# Substitutions in a minibinder against bacterial arsenate reductase

The target is bacterial arsenate reductase.

Target sequence: MTRIYHNPRCGTSRTVLQALQEHGENPEIIEYLKTPPSRDELLRLIADAGLSVRQAVRSKEALYQELKLDDPAVDDERLVAAMLEHPVLINRPFVVTGRGTRLCRPADVLQDIL

Starting binder sequence: MLSEEEEREYRRRMRAELSEIIDILHMALIAVMRIMRRYGLENNRNYKKIEDILDDLDDLAESLYDELA

Folding the sequences together gives this model.
Amino acid sequence: MTRIYHNPRCGTSRTVLQALQEHGENPEIIEYLKTPPSRDELLRLIADAGLSVRQAVRSKEALYQELKLDDPAVDDERLVAAMLEHPVLINRPFVVTGRGTRLCRPADVLQDIL
Amino acid sequence: MLSEEEEREYRRRMRAELSEIIDILHMALIAVMRIMRRYGLENNRNYKKIEDILDDLDDLAESLYDELA
Repeated sequence: MTRIYHNPRCGTSRTVLQALQEHGENPEIIEYLKTPPSRDELLRLIADAGLSVRQAVRSKEALYQELKLDDPAVDDERLVAAMLEHPVLINRPFVVTGRGTRLCRPADVLQDIL
Repeated sequence: MLSEEEEREYRRRMRAELSEIIDILHMALIAVMRIMRRYGLENNRNYKKIEDILDDLDDLAESLYDELA
């Protein structure tokens, strides 16, 4: 079963969704800004994608600097809590297919799990 | 003079048209990156620059969406 954690305002996220549909997938579209993942779901996405927690955070958000998350002393638990409280901090798009999970940035990373 | 409904429809159409063009630019830059990877250039400094441009296109798309909402 294919899922995309989608931000329709994000060009990368739209490009990945289009590629999934063109490949013949019918993905479940989760707009994570409206329907945020649970803590367990977020941790599973990060682990399955082979990422550190810090790699899953969108560092270009103004809130990233405002909360001082760029300090390397900030541990994973704090980063996870920040993403759960402020879903805009979750990088995107995460995609789950029958072949795996990836953060598809750039969009071509999707090819690893098609 | 446009009604409120007509003005919302106009803005919606404008956002859709701009998003379509931005998505084409995004796909074109991804194709450049694919070519660079095919020739072993994924560690080239310009590959990273293209990644930065793609991130900037995402920022631009969101900014345009907000301004035209």

All structures and binding effects here come from computation, not from measurement.

## M27R

On this prediction, M27R would make binding stronger. In the binder's first helix, Met27 only grazes target Thr15, whereas Arg27 hydrogen-bonds to target Gln18. The longer, polar side chain probably helps by reaching this partner, even though binder His26 loses its hydrogen bond to target Thr12. This variant becomes the parent, the design on which further substitutions are made.

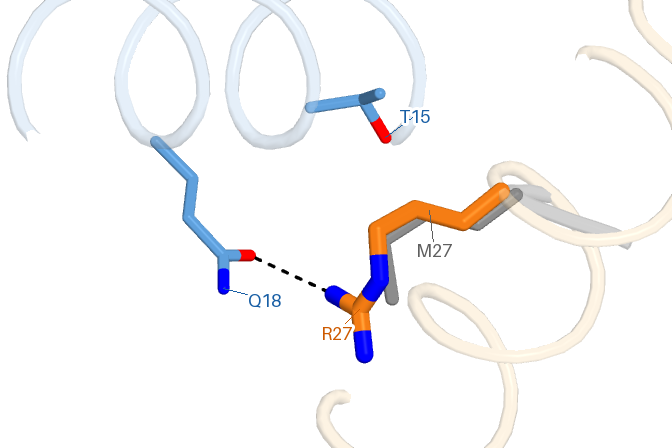
M27R near target Thr15 and Gln18, with the old side chain in gray, the new one in orange and target residues in blue. Each close-up shows one of several predicted models, with close polar atoms joined by dashes; the discussion ignores those that don't recur across predictions.

## H26M

H26M on the binder: predicted binding is far down against the parent. His26 rests against target Gly11 and Thr12, but the methionine variant cannot be placed reliably on the target, so there are no new contacts to explain the loss. The parent stays.

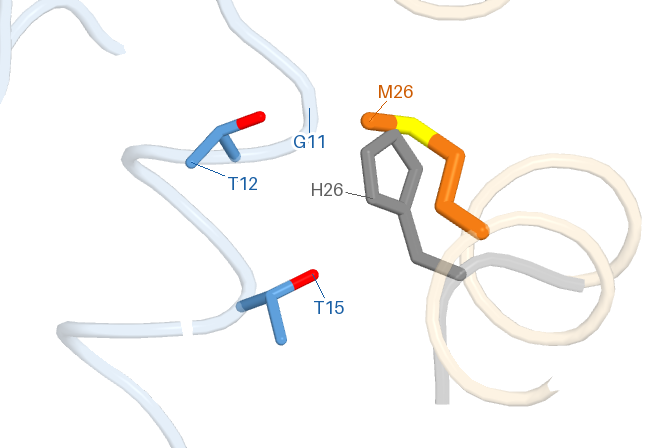
H26M beside target Gly11, Thr12 and Thr15.

## D58T

Taken on its own, D58T appears to strongly disfavor binding in the model. Asp58, in the binder's second helix, hydrogen-bonds to the backbone of target Gly11 and Thr12 and to the Thr12 side chain. It also touches target Cys10 and forms a salt bridge with Arg105. The variant yields no dependable complex, plausibly because a neutral, branched threonine cannot stand in for the carboxylate in this network. Asp58 is kept.

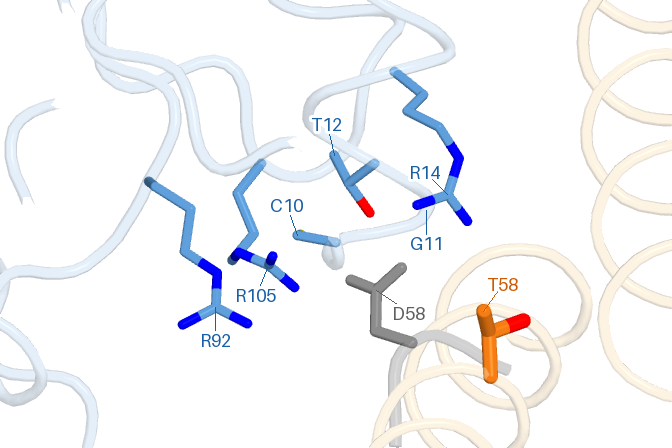
D58T among target Cys10, Gly11, Thr12 and Arg105.

## D59N

Upon D59N, the complex is predicted to form less readily. Asp59 in the second helix makes salt bridges with target Arg58 and Lys60. Asn59 manages only a hydrogen bond to Arg58, and binder Asp58 loses contact with target Cys10. Since the two side chains are similar in shape, the missing charge is the likely cause. The substitution is dropped.

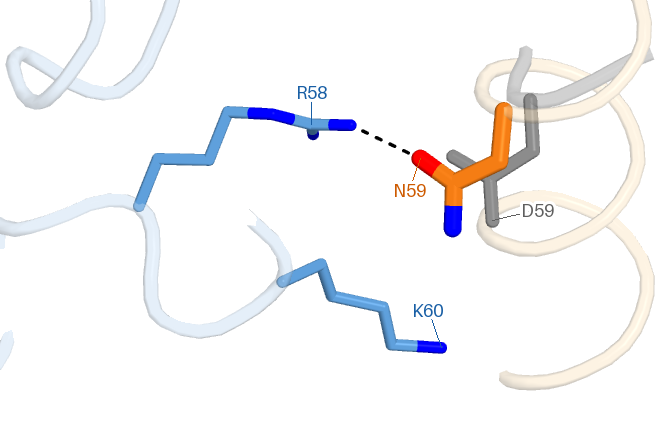
D59N with target Arg58 and Lys60.

## N44T/D52A/D55E

Consider N44T/D52A/D55E. Relative to the parent, the computed affinity is raised. Binder positions 44, in the loop, and 52, in the second helix, have no lasting target contact before or after. Glu55 keeps the salt bridge that Asp55 makes with target Arg105 and adds a salt bridge and a backbone hydrogen bond to target Lys60.

Elsewhere, binder Arg37 and Glu62 gain salt bridges with target Asp112 and Arg58 respectively, while binder Asp56 loses its bridge to Lys60. Glutamate's extra reach may be what helps, but no variant isolates it. All three substitutions are carried forward.

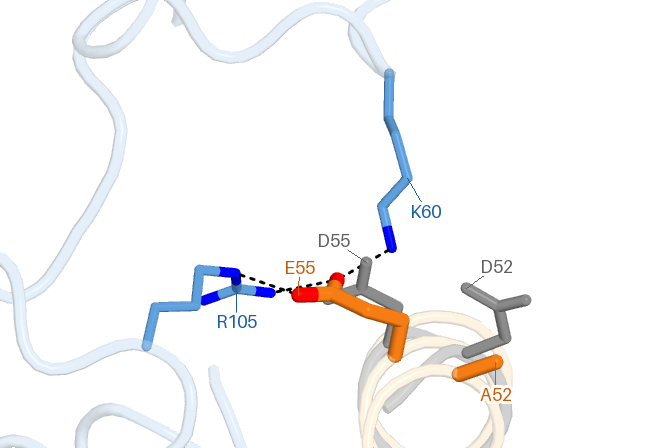
D55E and D52A, with target Lys60 and Arg105.

## H26M after N44T/D52A/D55E

Bearing H26M, the binder is predicted to bind far less strongly than the parent. This time Met26 lies against target Gly11 and Thr12, as His26 does. The losses appear elsewhere: binder Asp58's hydrogen bond to the target Thr12 backbone, binder Arg37's bridge to target Asp112, and binder Asp23's packing against target Arg14. Added contact between binder Asp59 and target Lys60 apparently does not compensate. The parent is unchanged.

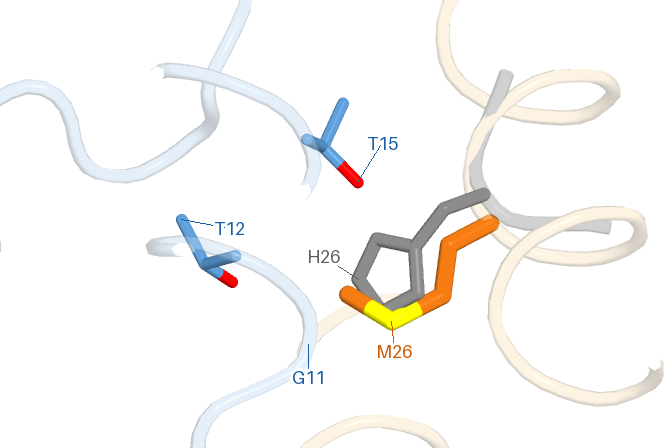
H26M facing target Gly11, Thr12 and Thr15.

## I30T

On this prediction, I30T would strengthen binding. Like Ile30, Thr30 in the first helix sits against target Ala107 and Asp108. Nearby, binder His26 gains hydrogen bonds to target Thr12 and Thr15, although binder Asp58 loses its packing with Thr12 and binder Glu62 its bridge to target Arg58. A smaller, more polar side chain may let the helix settle better. This variant is the new parent.

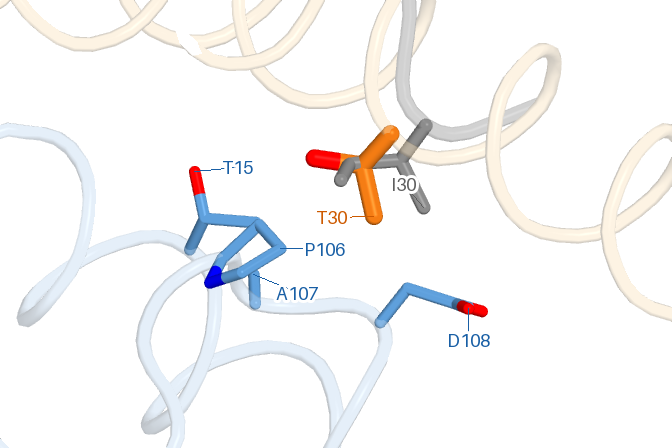
I30T with target Thr15, Pro106, Ala107 and Asp108.

## D23E

D23E on the binder: computed binding falls sharply from the parent. Asp23 in the first helix both nestles against target Arg14 and forms a salt bridge with it, while Glu23 keeps only the bridge. With charge conserved, the extra methylene presumably spoils the fit, though that contact change hardly accounts for so large a drop. Asp23 stays.

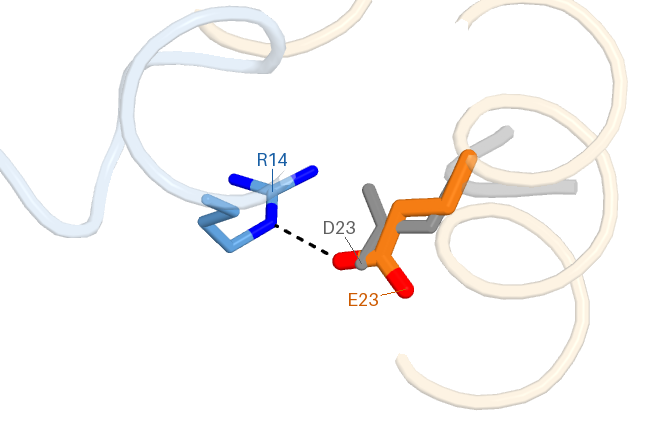
D23E beside target Arg14.

## M33A

Taken on its own, M33A appears to favor modelled binding. Met33 in the first helix leans on target Pro106, while Ala33 touches target Asp108 instead. Binder Glu55 loses its backbone hydrogen bond to target Lys60. Less bulk may ease the approach to the target, but the contacts show no clear source for the gain. Ala33 joins the parent.

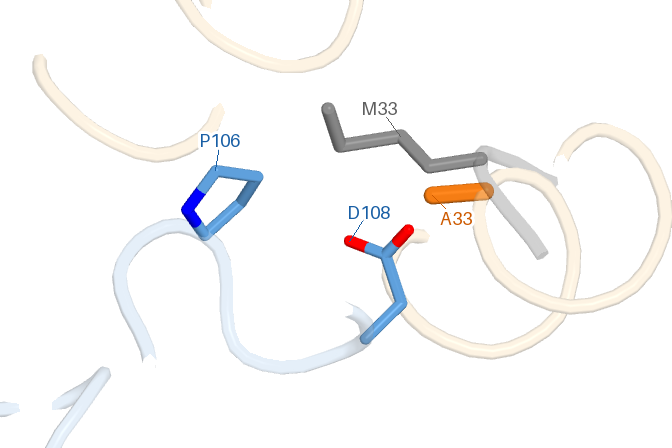
M33A near target Pro106 and Asp108.

## D66E

Upon D66E, the complex is expected to form about as readily as the parent's. Asp66, late in the second helix, forms a salt bridge with target Arg9, whereas Glu66 finds no stable partner. Binder Glu62 regains a bridge to target Arg58, which may offset the loss. The substitution is not adopted.

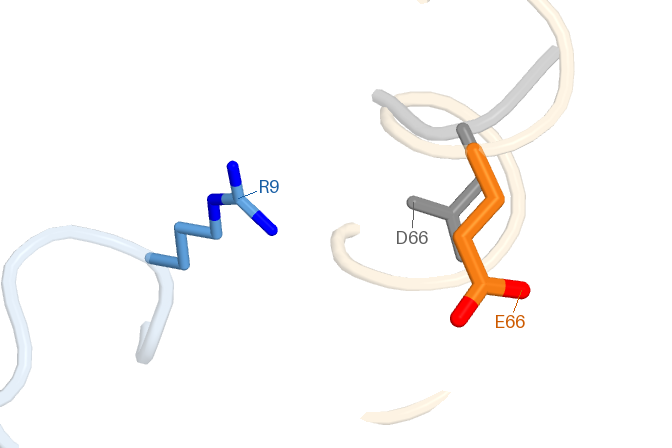
D66E with target Arg9.

## R12H

Consider R12H. Predicted affinity is neither appreciably raised nor lowered. Binder position 12, in the first helix, makes no persistent target contact as arginine or histidine, which fits the result. A salt bridge appears between binder Glu62 and target Arg92 without evident benefit. The parent keeps Arg12.

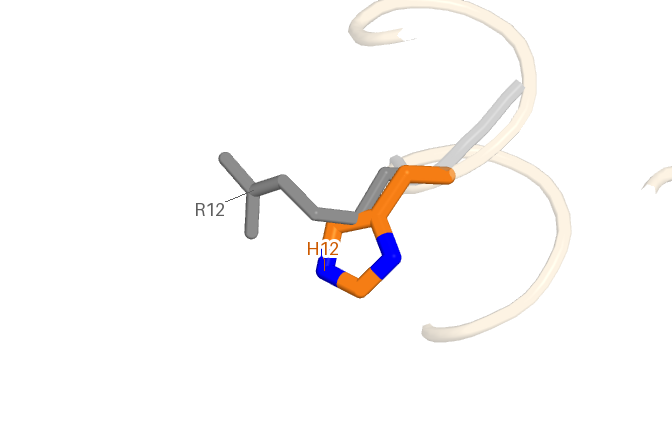
R12H, with no target residue close enough to draw.

## R37F

Bearing R37F, the binder is modelled to bind much less strongly. Arg37 in the first helix bridges target Asp108 and Asp112 and lies against Val109. The phenylalanine variant has no trustworthy bound arrangement. An aromatic ring could offer packing but cannot pair with carboxylates, so this acidic patch probably needs the positive charge. Arg37 is retained.

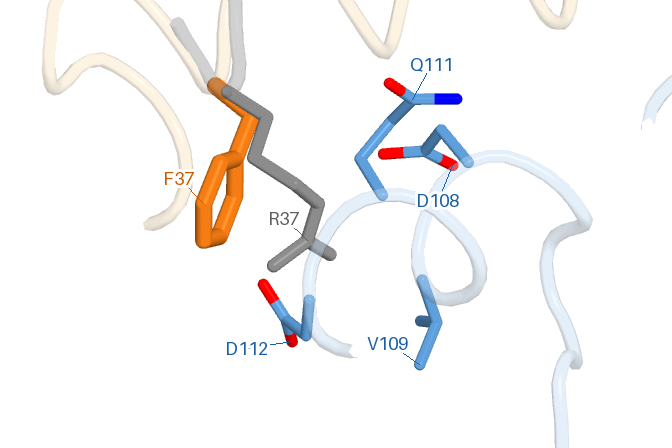
R37F laid onto the parent's pose, near target Asp108, Val109, Gln111 and Asp112.

## D23A/Y47I/D58T

On this prediction, D23A/Y47I/D58T would make binding far weaker. In the parent, Asp23 pairs with target Arg14, Tyr47 in the second helix touches target Pro106 and hydrogen-bonds to Asp108, and Asp58 holds target Gly11, Thr12 and Arg105. The variant gives no reliable complex. D58T was very damaging alone and may suffice here, so the cost of the other two is unknown. None is kept.

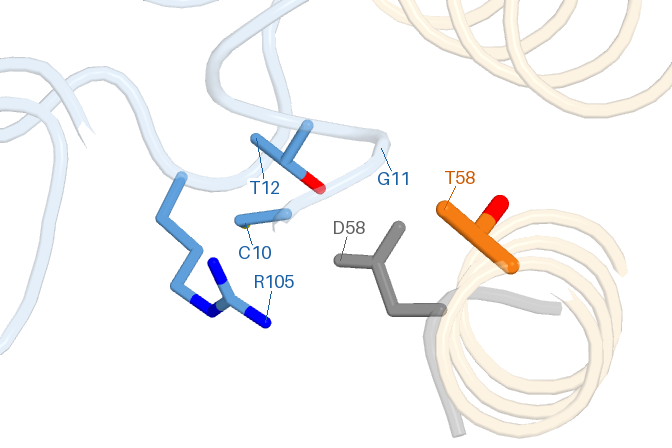
D58T laid onto the parent's pose, with target Cys10, Gly11, Thr12 and Arg105.

## H26M after I30T and M33A

H26M on the binder: predicted binding is about level with the parent. His26 touches target Gly11 and Thr12 and hydrogen-bonds to Thr15. Met26 keeps only the Gly11 contact, while binder Glu62 gains salt bridges with target Arg58 and Arg92. Since this substitution last proved costly, the parent has acquired Thr30 and Ala33 along the same helix, suggesting that tolerance for methionine depends on its neighbors. The parent stands.

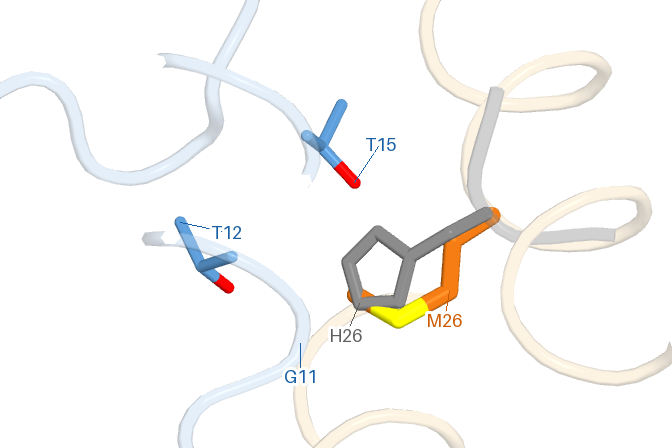
H26M alongside target Gly11, Thr12 and Thr15.

## H26M/R27M/T44N/D58N

Taken together, H26M/R27M/T44N/D58N appear to heavily disfavor computed binding. No convincing placement emerges, so only the parent's contacts offer clues. R27M removes the arginine that bonds to target Gln18, and D58N removes the charge facing target Arg105 and the Gly11 and Thr12 backbone. These seem likelier causes than H26M, neutral alone on this parent, or the loop change T44N, but their effects cannot be separated. The variant is set aside.

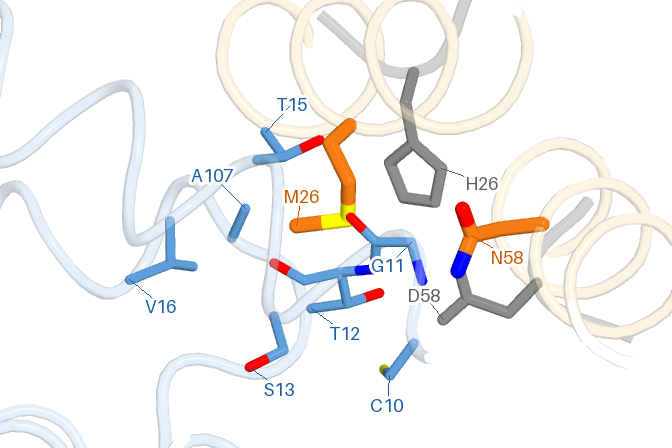
H26M and D58N laid onto the parent's pose, near target Cys10, Gly11, Thr12 and Thr15.

## S19I/H26M/E51A/S63E

Upon S19I/H26M/E51A/S63E, the complex is predicted to form more readily. In the first helix, Ile19 only brushes target Arg14, as Ser19 does, and Met26 keeps target Gly11 but gives up Thr12 and Thr15. In the second, Ala51 takes over Glu51's contact with target Pro106, and position 63 still has no regular partner.

Binder Glu62 gains a bridge to target Arg92, while binder Asp58 loses its bond to the target Thr12 backbone. Alanine may suit the nonpolar proline ring better than glutamate does, but the contacts do not settle which substitution helps. All four are carried forward.

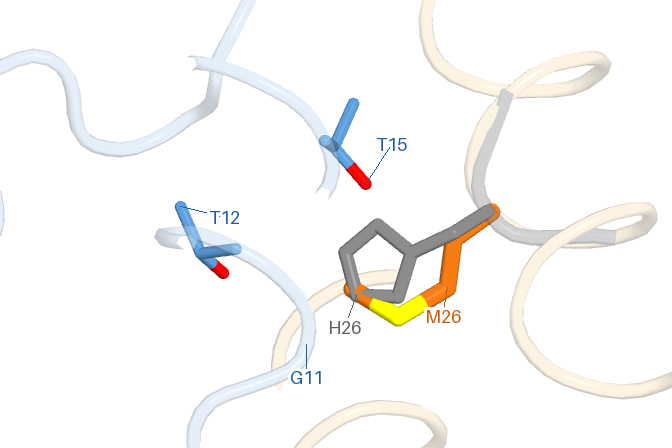
H26M next to target Gly11, Thr12 and Thr15.

## I19V/R34Q/E55L

Consider I19V/R34Q/E55L. Relative to the parent, expected affinity is greatly lowered. Binder Val19 remains marginal to target Arg14, and Gln34 in the first helix keeps Arg34's contact with target Gln111 while adding Asp108. Leu55 lies against target Arg105 but forfeits Glu55's salt bridges to it and to Lys60. That loss is the most plausible cause, though untested alone. Binder Asp58 recovers its bond to the target Thr12 backbone without rescuing the variant, which is dropped.

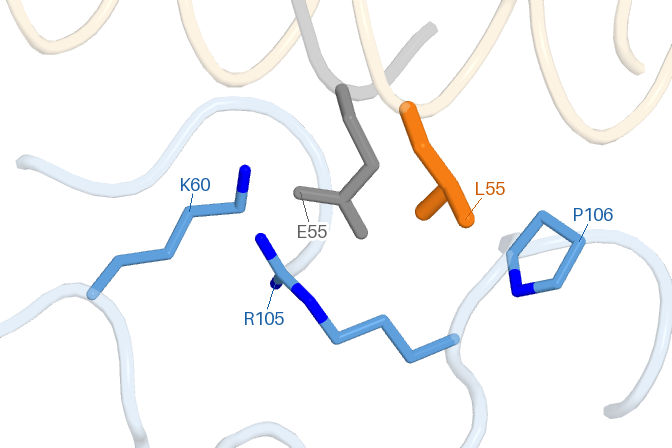
E55L with target Lys60, Arg105 and Pro106.

## K49R

Bearing K49R, the binder binds with essentially unchanged predicted strength. Neither lysine nor arginine at this second-helix position engages the target consistently, and the charge is the same. Lys49 stays.

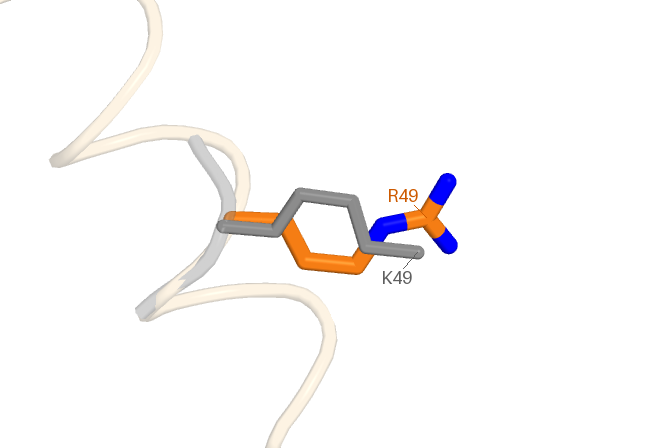
K49R, with no target residue near enough to be shown.

## The final design and what the target favors

The best design overall carries S19I/H26M/M27R/I30T/M33A/N44T/E51A/D52A/D55E/S63E. It is predicted to bind far better than the starting binder, through a confidently modelled interface.

Final binder sequence: MLSEEEEREYRRRMRAELIEIIDILMRALTAVARIMRRYGLENTRNYKKIAAILEDLDDLAEELYDELA

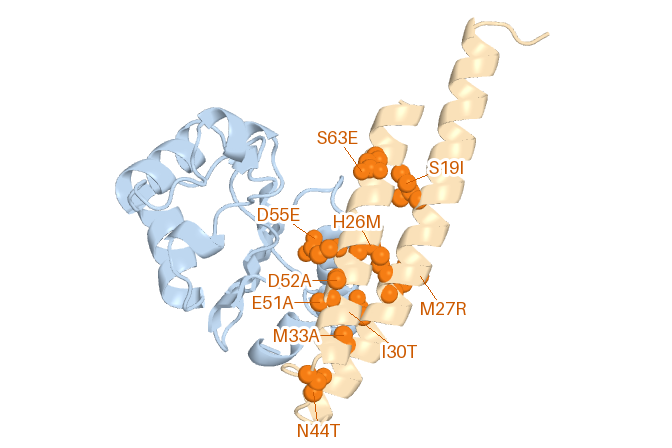
The whole final complex, with the target in pale blue, the binder in pale orange and side chains that differ from the start as orange spheres.

The predictions favor an acidic second helix facing the target's basic loops. Binder Asp58 is central, engaging target Gly11, Thr12 and Arg105. Binder Glu55 spans target Lys60 and Arg105, binder Asp59 also pairs with Lys60, and binder Glu62 meets target Arg92. Binder Tyr65 and Asp66 contact target Arg9, though the Asp66 bridge seems dispensable.

On the first helix, they favor a short acid at 23 for target Arg14, arginine at 27 for target Gln18, and arginine at 37 for target Asp108 and Asp112. Around target Pro106 to Asp108, small side chains fare well: threonine at 30, alanine at 33 and, less certainly, alanine at 51, with binder Tyr47 supplying a hydrogen bond to Asp108.

The predictions argue against removing the charge at binder positions 37, 58, 59 and probably 55, and against lengthening Asp23. Methionine at 26 calls for caution, as it is tolerated here only once positions 30 and 33 have become smaller.